Interviewer: What is the target?

Designer: It is the universal stress protein UspA from Pelomonas sp. Root1217, possibly just one domain of it. The binder is a 68-residue minibinder.

Interviewer: Here is the target sequence: MYQRILVPTDGSTTSEKGLTEAIAIAKLSGGRIRLVHVLDALSVAIGGDGFGSYSTEFLPSLRDAGQEILTKARQRVEATGVEVDDALREMLSGRVSDQVLQEAAAWEAELIVIGTHGRRGVRRMLLGSDAEQVLRQASVPILLVRGE

And here is the starting binder: MKTTWRRIEIEARDLDGNEITLEGYVLDEELLEFIRLIARAVGRPPLVTAEKVETDEPPEPIDIEAFR

Here is the predicted structure of the unmutated complex.
């Protein structure tokens, strides 16, 4: 039975739908949830005047925002009585999916649940041309929950 | 009386590298067990897309007992 459920969380309404599904599953299985948020630390470089507007102040603010996303999601899960914790991962290079799969392996997740926005665009964007890599690398089932 | 189903799309790679795909409907309460059955049959964990559907006549119902 699925006892450890990993839920990628980015604060979007799409990710909230995935979290709702994961909560229902955890209640059925008697399991627990780990929330994971992946911070794309490199993409922060693009937001300035384009000439290295990096500041040591931007990284702490991005970490705070990511932690706030996790805190809000964790509080929501706690209100349902499901056991929950969270992890913030900082990505310097590569893909969000790599970070999620690494966290799943490290925590020994038994299921990954991800909310997806629709049939075409979001699935391709989340997995994109990397679906083959994800299928080859994943150690646990991945459940994509489509709203509608 | 309508029942909650899941419209599912399954993608997986078996141990020989063959691509496996399957589409259909399972009962809401059967979804997790069906994912387990497919993982066992294929030998590798699948990627499953699922959507809730309220209906009394799903077009492609899957009999998960056939996969046990």
């Amino acid at each position: 039975m699925y006892q450890r459920i990993l839920v990628p969380t980015d604060g979007s309404t799409t990710s909230e739908k995935g979290l709702t599904e994961a909560i229902a599953i955890a209640k059925l299985s008697g399991g627990r949830i780990r929330l994971v948020h992946v911070l794309d630390a490199l993409s922060v470089a693009i937001g300035g005047d384009g000439f290295g507007s990096y500041s040591t102040e931007f990284l702490p603010s991005l970490r705070d925002a990511g932690q706030e996303i996790l805190t809000k999601a964790r509080q929501r899960v706690e209100a349902t009585g499901v056991e929950v914790d969270d992890a913030l991962r900082e990505m310097l290079s590569g893909r969000v999916s790599d970070q999620v799969l690494q966290e799943a392996a490290a925590w020994e997740a038994e299921l990954i649940v991800i909310g997806t926005h629709g049939r075409r665009g979001v699935r391709r964007m989340l997995l994109g041309s990397d679906a083959e890599q994800v299928l080859r690398q994943a150690s646990v089932p991945i459940l994509l929950v489509r709203g509608e | 009386m309508k029942t909650t189903w899941r419209r599912i799309e399954i993608e997986a790679r078996d141990l020989d590298g063959n691509e496996i795909t399957l589409e259909g409907y399972v009962l809401d309460e059967e979804l997790l067990e069906f994912i387990r059955l497919i993982a066992r049959a294929v030998g590798r964990p699948p990627l499953v897309t699922a959507e809730k559907v309220e209906t009394d006549e799903p077009p492609e119902p899957i009999d998960i007992e056939a996969f046990r």

Where is the site?

Designer: It centres on the target's strand from Ile142 to Arg146, which pairs with the binder's third strand through backbone hydrogen bonds. The binder's helix lies against target Tyr2, Ile25, Pro141 and Leu143, and its first strand reaches the target helix bearing Glu132. Every structure and binding effect described here is computed, not measured.

Interviewer: What does Arg13→Tyr do in the binder's first strand?

Designer: It is expected to enhance affinity. Arginine forms a salt bridge with target Glu132, whereas tyrosine rests against Glu132, Leu135 and Arg136. A broad, neutral ring probably suits this mix of charged and greasy surface better. This mutant becomes the parent sequence, the design that new replacements are made on and compared with.

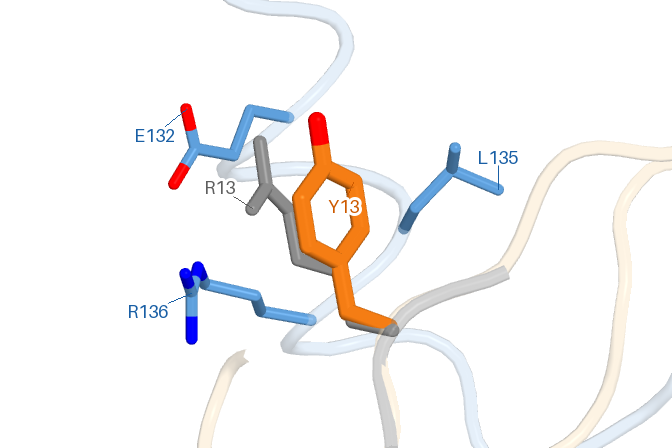
Arg13→Tyr beside target Glu132, Leu135 and Arg136, with the old side chain gray, the new one orange and target residues blue. Only one of the repeated predictions is pictured each time, with dashes for its possible hydrogen bonds; the text counts only contacts that most of the models share.

Interviewer: And Leu32→Val, in the helix?

Designer: Predicted affinity stays about the same. Valine keeps leucine's contacts with target Tyr2 and Ile25 and adds Met1, so a smaller aliphatic group seems sufficient. The parent sequence keeps leucine.

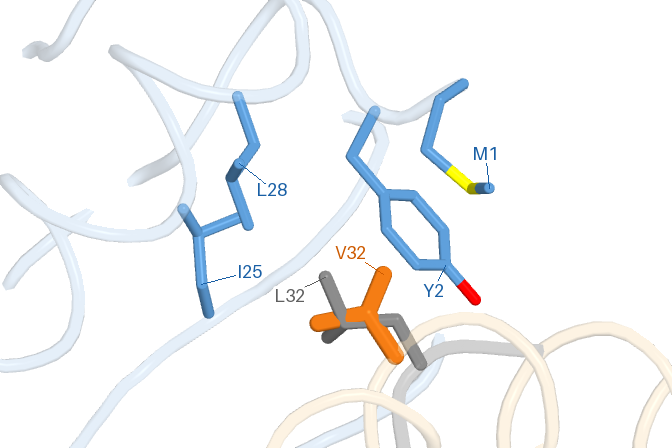
Leu32→Val with target Met1, Tyr2, Ile25 and Leu28.

Interviewer: What about Ile35→Leu, a turn further along?

Designer: The modelled interaction gets much weaker. Isoleucine sits against target Pro141, and with leucine the binder has no reliable placement. The two are the same size but branch differently, so shape may matter, though there are no new contacts to confirm that.

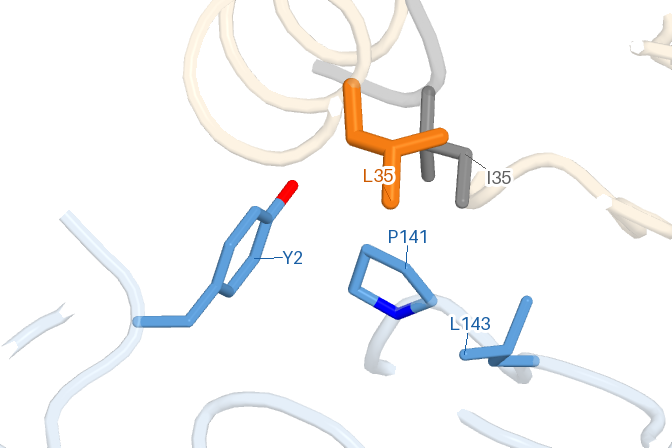
Ile35→Leu near target Tyr2, Pro141 and Leu143.

Interviewer: How does Pro46→Ile fare, in the third strand?

Designer: It is expected to reduce affinity sharply. Proline lies against target Pro141 and makes a backbone hydrogen bond with Ile142. Isoleucine pairs with Leu144 instead, and the binder sits differently. Proline's rigid ring may help hold the strands in register.

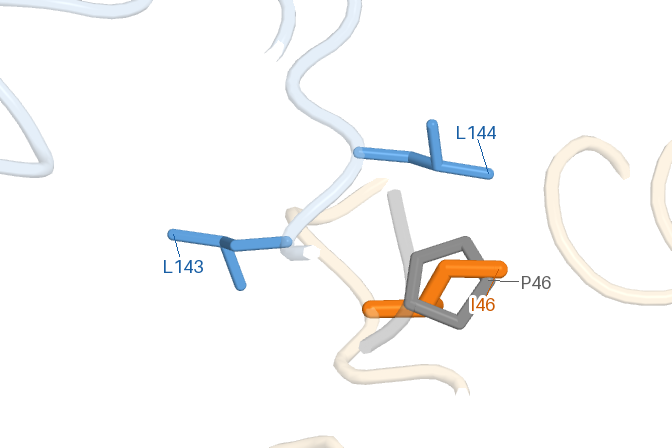
Pro46→Ile near target Leu143 and Leu144, with the old binder laid onto the new pose.

Interviewer: What happens with Tyr13→Asn?

Designer: The modelled interaction becomes far weaker. Asparagine only grazes target Glu132, Leu135 and Arg136, which tyrosine covers, and binder Glu11 loses contact with Leu135. Removing the charge at position 13 is apparently not enough: the side chain also needs reach and surface.

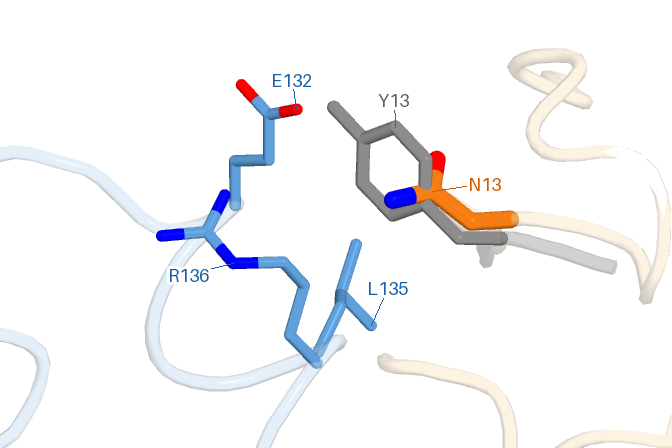
Tyr13→Asn with target Glu132, Leu135 and Arg136.

Interviewer: And Arg44→His + Val48→Asn, in a loop and the third strand?

Designer: Together they are expected to reduce affinity greatly, and no dependable complex emerges. In the parent sequence, Arg44 hydrogen-bonds to the backbone of target Leu135, Arg136 and Ala138, while Val48 pairs with the target strand and touches Leu143. Histidine may be too short, and asparagine too polar, but their effects cannot be separated.

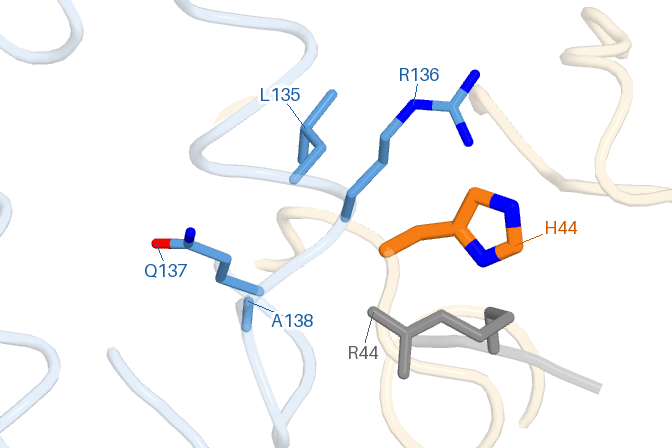
Arg44→His near target Leu135, Arg136, Gln137 and Ala138, with the mutant laid onto the earlier design's pose.

Interviewer: What does the charge reversal Arg36→Glu do in the helix?

Designer: It leaves the modelled interaction essentially unchanged. Arginine only brushes target Tyr2 in this model, and glutamate's link to it is a hydrogen bond involving the backbone. Charge seems to matter little here, and the parent sequence keeps arginine.

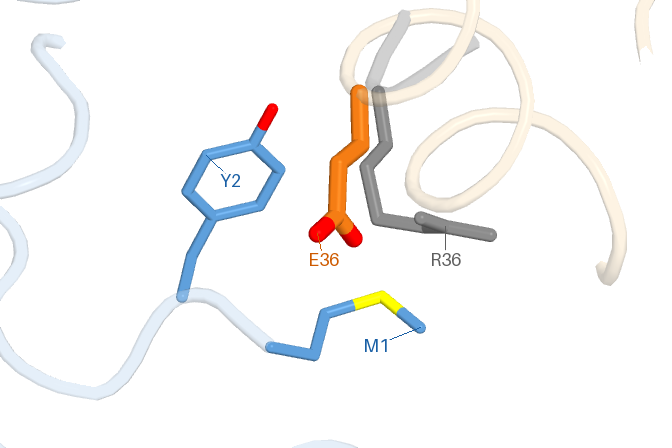
Arg36→Glu beside target Met1 and Tyr2.

Interviewer: What about Leu32→Tyr?

Designer: A large drop in affinity is predicted. Leucine nestles against target Tyr2 and Ile25, but with tyrosine the model cannot settle on a position for the binder. Since valine is tolerated, the ring may simply be too bulky.

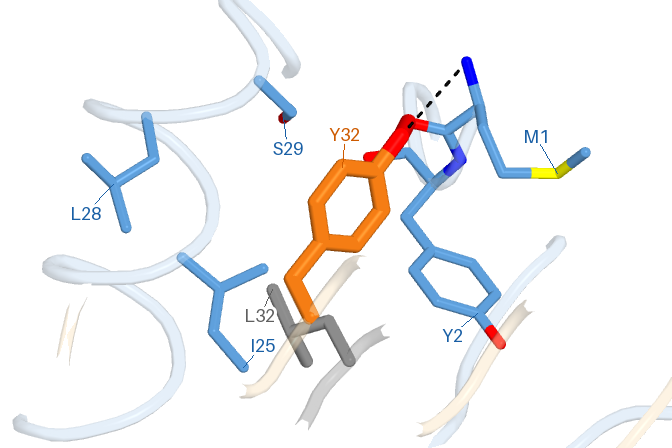
Leu32→Tyr near target Met1, Tyr2, Ile25, Leu28 and Ser29.

Interviewer: How does Tyr13→Arg + Leu32→Ile compare?

Designer: The modelled interaction gets much weaker. Arg13 regains its salt bridge with target Glu132, but leaves Leu135 and sits near the like-charged Arg136. Ile32 touches the same residues as leucine. The reversion plausibly contributes, although the contacts don't show whether isoleucine adds to the loss.

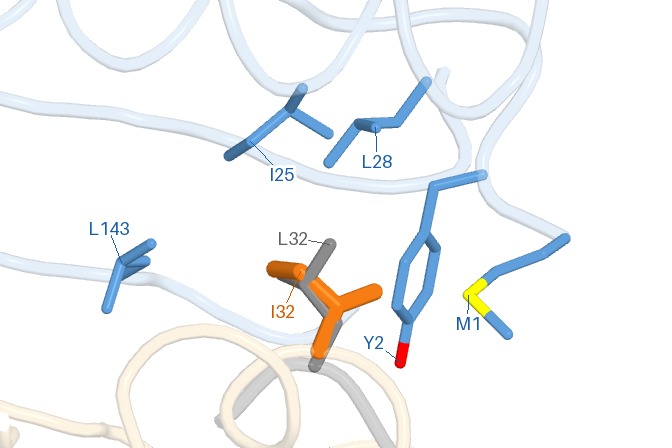
Leu32→Ile with target Met1, Tyr2, Ile25, Leu28 and Leu143.

Interviewer: And Ala39→His, also in the helix?

Designer: That replacement is expected to enhance affinity. Alanine has no steady contact with the target, while histidine reaches Pro141, and binder Pro45 picks up target Ala138. Flat rings often sit well against proline, which may explain the gain. This mutant is the new parent sequence.

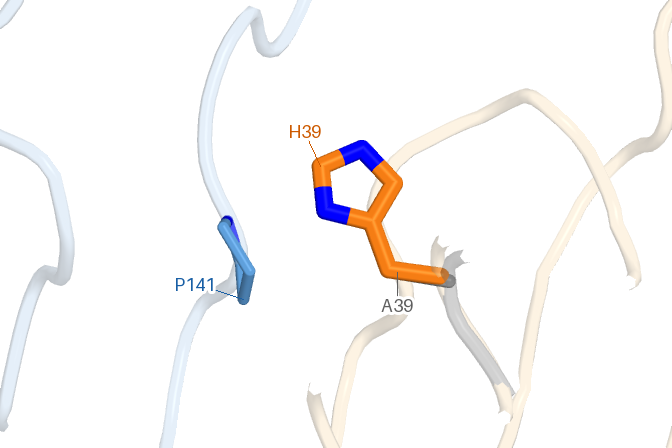
Ala39→His beside target Pro141.

Interviewer: What comes of Leu32→Trp?

Designer: It is expected to reduce affinity steeply. Tryptophan keeps target Tyr2 and Ile25 and even adds Leu28, so the contacts alone don't explain the loss. As with tyrosine, a large ring may crowd the helix against the target.

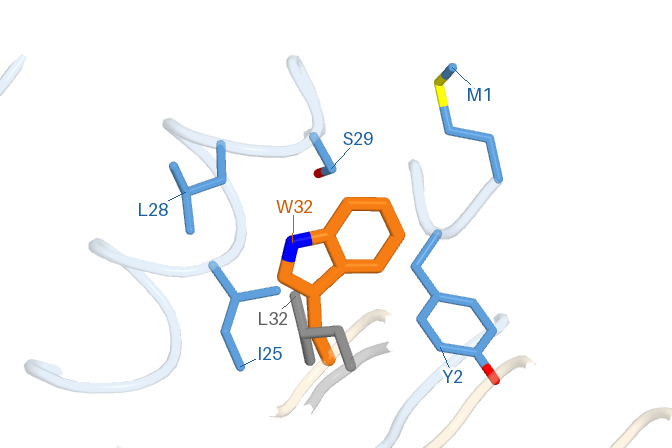
Leu32→Trp with target Met1, Tyr2, Ile25, Leu28 and Ser29.

Interviewer: What about Glu11→Leu + Ala50→Thr, in the first and third strands?

Designer: The modelled interaction gets stronger. Leu11 gives up glutamate's salt bridge with target Arg123 but offers Leu135 a hydrophobic neighbour. Thr50 keeps the backbone bonds to target Leu144 and Arg146 and adds contact with Leu143 and Val145; its branched side chain also suits a strand. Elsewhere, binder Leu47 trades target Arg123 for Leu126, and binder Tyr13 loses Arg136. Either replacement could be responsible, and both enter the parent sequence.

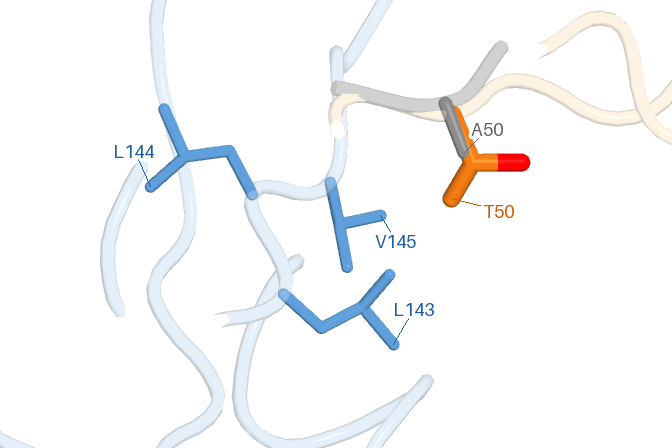
Ala50→Thr with target Leu143, Leu144 and Val145.

Interviewer: And Arg6→Gln + Leu32→Trp?

Designer: Predicted affinity falls a long way. In the first strand, Gln6 turns a salt bridge with target Glu21 into a hydrogen bond. Trp32 spreads from Tyr2 and Ile25 onto Met1, Leu28 and Ser29, and binder Asp28 ends up near the like-charged Glu21. Tryptophan alone is already costly in the predictions, so this says little about glutamine.

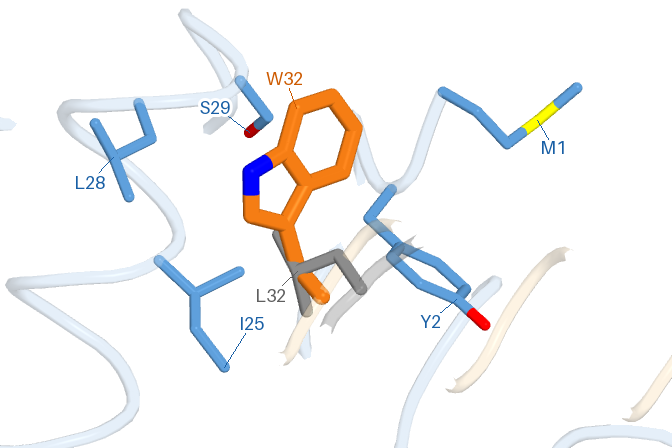
Leu32→Trp with target Met1, Tyr2, Ile25, Leu28 and Ser29.

Interviewer: What does Glu51→Tyr do in the third strand?

Designer: It is expected to leave affinity roughly where it is. Tyrosine still lies against target Arg146, but that arginine loses its salt bridges with binder Glu51 and Glu9. An unfavourable approach by binder Arg7 also disappears, so the changes may offset each other. Glutamate stays.

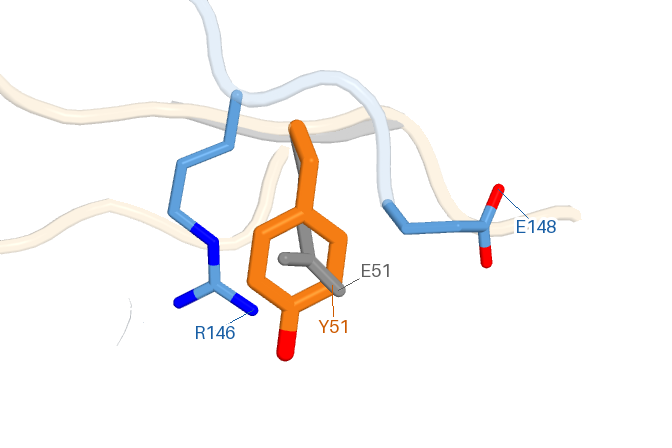
Glu51→Tyr near target Arg146 and Glu148.

Interviewer: How about Tyr13→Arg + Arg36→Glu?

Designer: The modelled interaction gets weaker. Arg13 bridges to target Glu132 but loses Leu135 and approaches the positive Arg123. Glu36 keeps the backbone bond to target Tyr2 and touches Met1. Because Arg36→Glu alone makes little difference in an earlier parent sequence, losing tyrosine is the likelier cause.

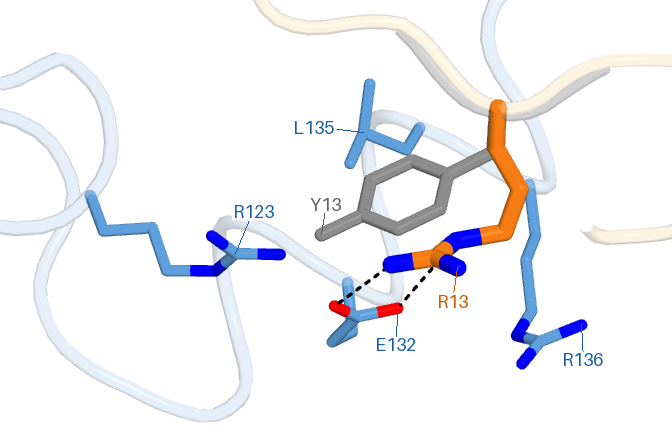
Tyr13→Arg with target Arg123, Glu132, Leu135 and Arg136.

Interviewer: And Leu47→Val, in the third strand?

Designer: It is expected to reduce affinity. Valine keeps all of leucine's partners, target Leu126, Leu135, Ile142 and Leu144, and adds Val122, so the reason isn't obvious. The shorter side chain may fill this hydrophobic hollow less well. Binder Arg44 also loses its bond to target Ala138.

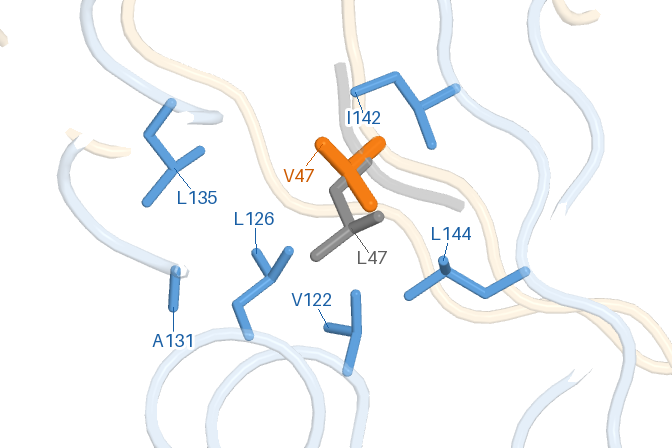
Leu47→Val among target Val122, Leu126, Ala131, Leu135, Ile142 and Leu144.

Interviewer: What happens with Arg36→Glu + Thr50→Ala?

Designer: The modelled interaction weakens. Glu36 again keeps the bond to target Tyr2 and touches Met1. Ala50 preserves the strand pairing but loses threonine's contacts with target Leu143 and Val145, and binder Glu9 loses its salt bridge with Arg146. Given the apparent tolerance at position 36, this suggests that Thr50 contributes, without strictly isolating it.

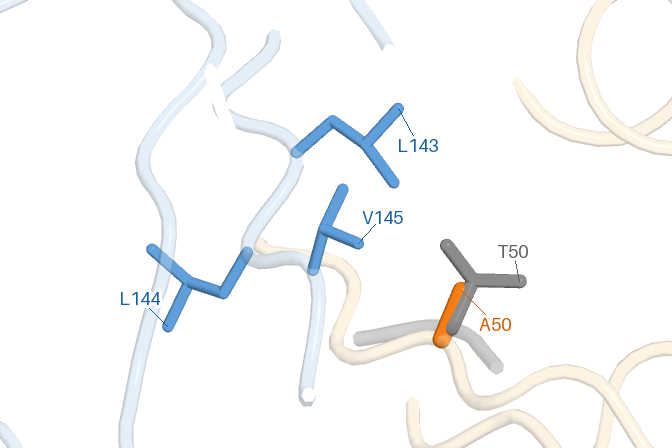
Thr50→Ala with target Leu143, Leu144 and Val145.

Interviewer: Which design comes out best overall?

Designer: The one carrying Glu11→Leu + Arg13→Tyr + Ala39→His + Ala50→Thr. Its modelled interaction is far stronger than the starting binder's, and its interface is predicted with confidence.

Its sequence is: MKTTWRRIEILAYDLDGNEITLEGYVLDEELLEFIRLIHRAVGRPPLVTTEKVETDEPPEPIDIEAFR

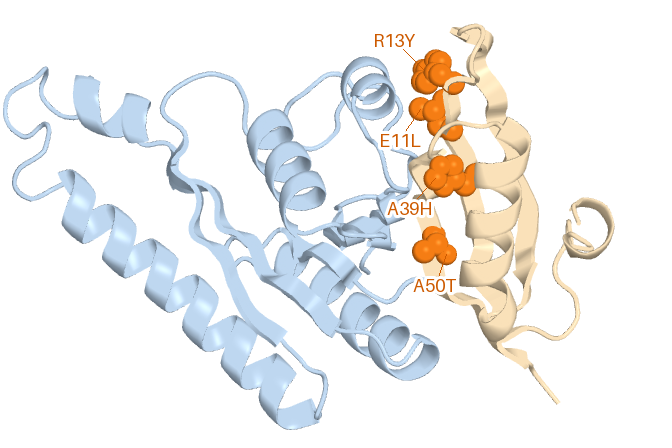
The whole final complex, with the target pale blue, the binder pale orange and the side chains that differ from the start as orange spheres.

Interviewer: So what does this target want from a binder?

Designer: The predictions favor a strand paired with target Ile142 to Arg146, with hydrophobic contact on both faces. On the binder, that means proline at 46, leucine rather than valine at 47, and probably threonine at 50. Arg44 and Val48 are best kept, though they are only changed together.

Around that strand, the predictions favor tyrosine at 13 over target Glu132 and Leu135, isoleucine at 35 and histidine at 39 against target Pro141, and leucine or valine at 32. Leu11 suits target Leu135 chemically, but its own contribution is unresolved, as is that of the salt bridge from binder Arg6 to target Glu21. Positions 36 and 51 tolerate the replacements tried.

The things to avoid are large aromatic rings at 32, asparagine or arginine at 13, leucine at 35, and anything that shifts the strand pairing. In these models, a side chain that fits matters more than one that simply touches more of the target.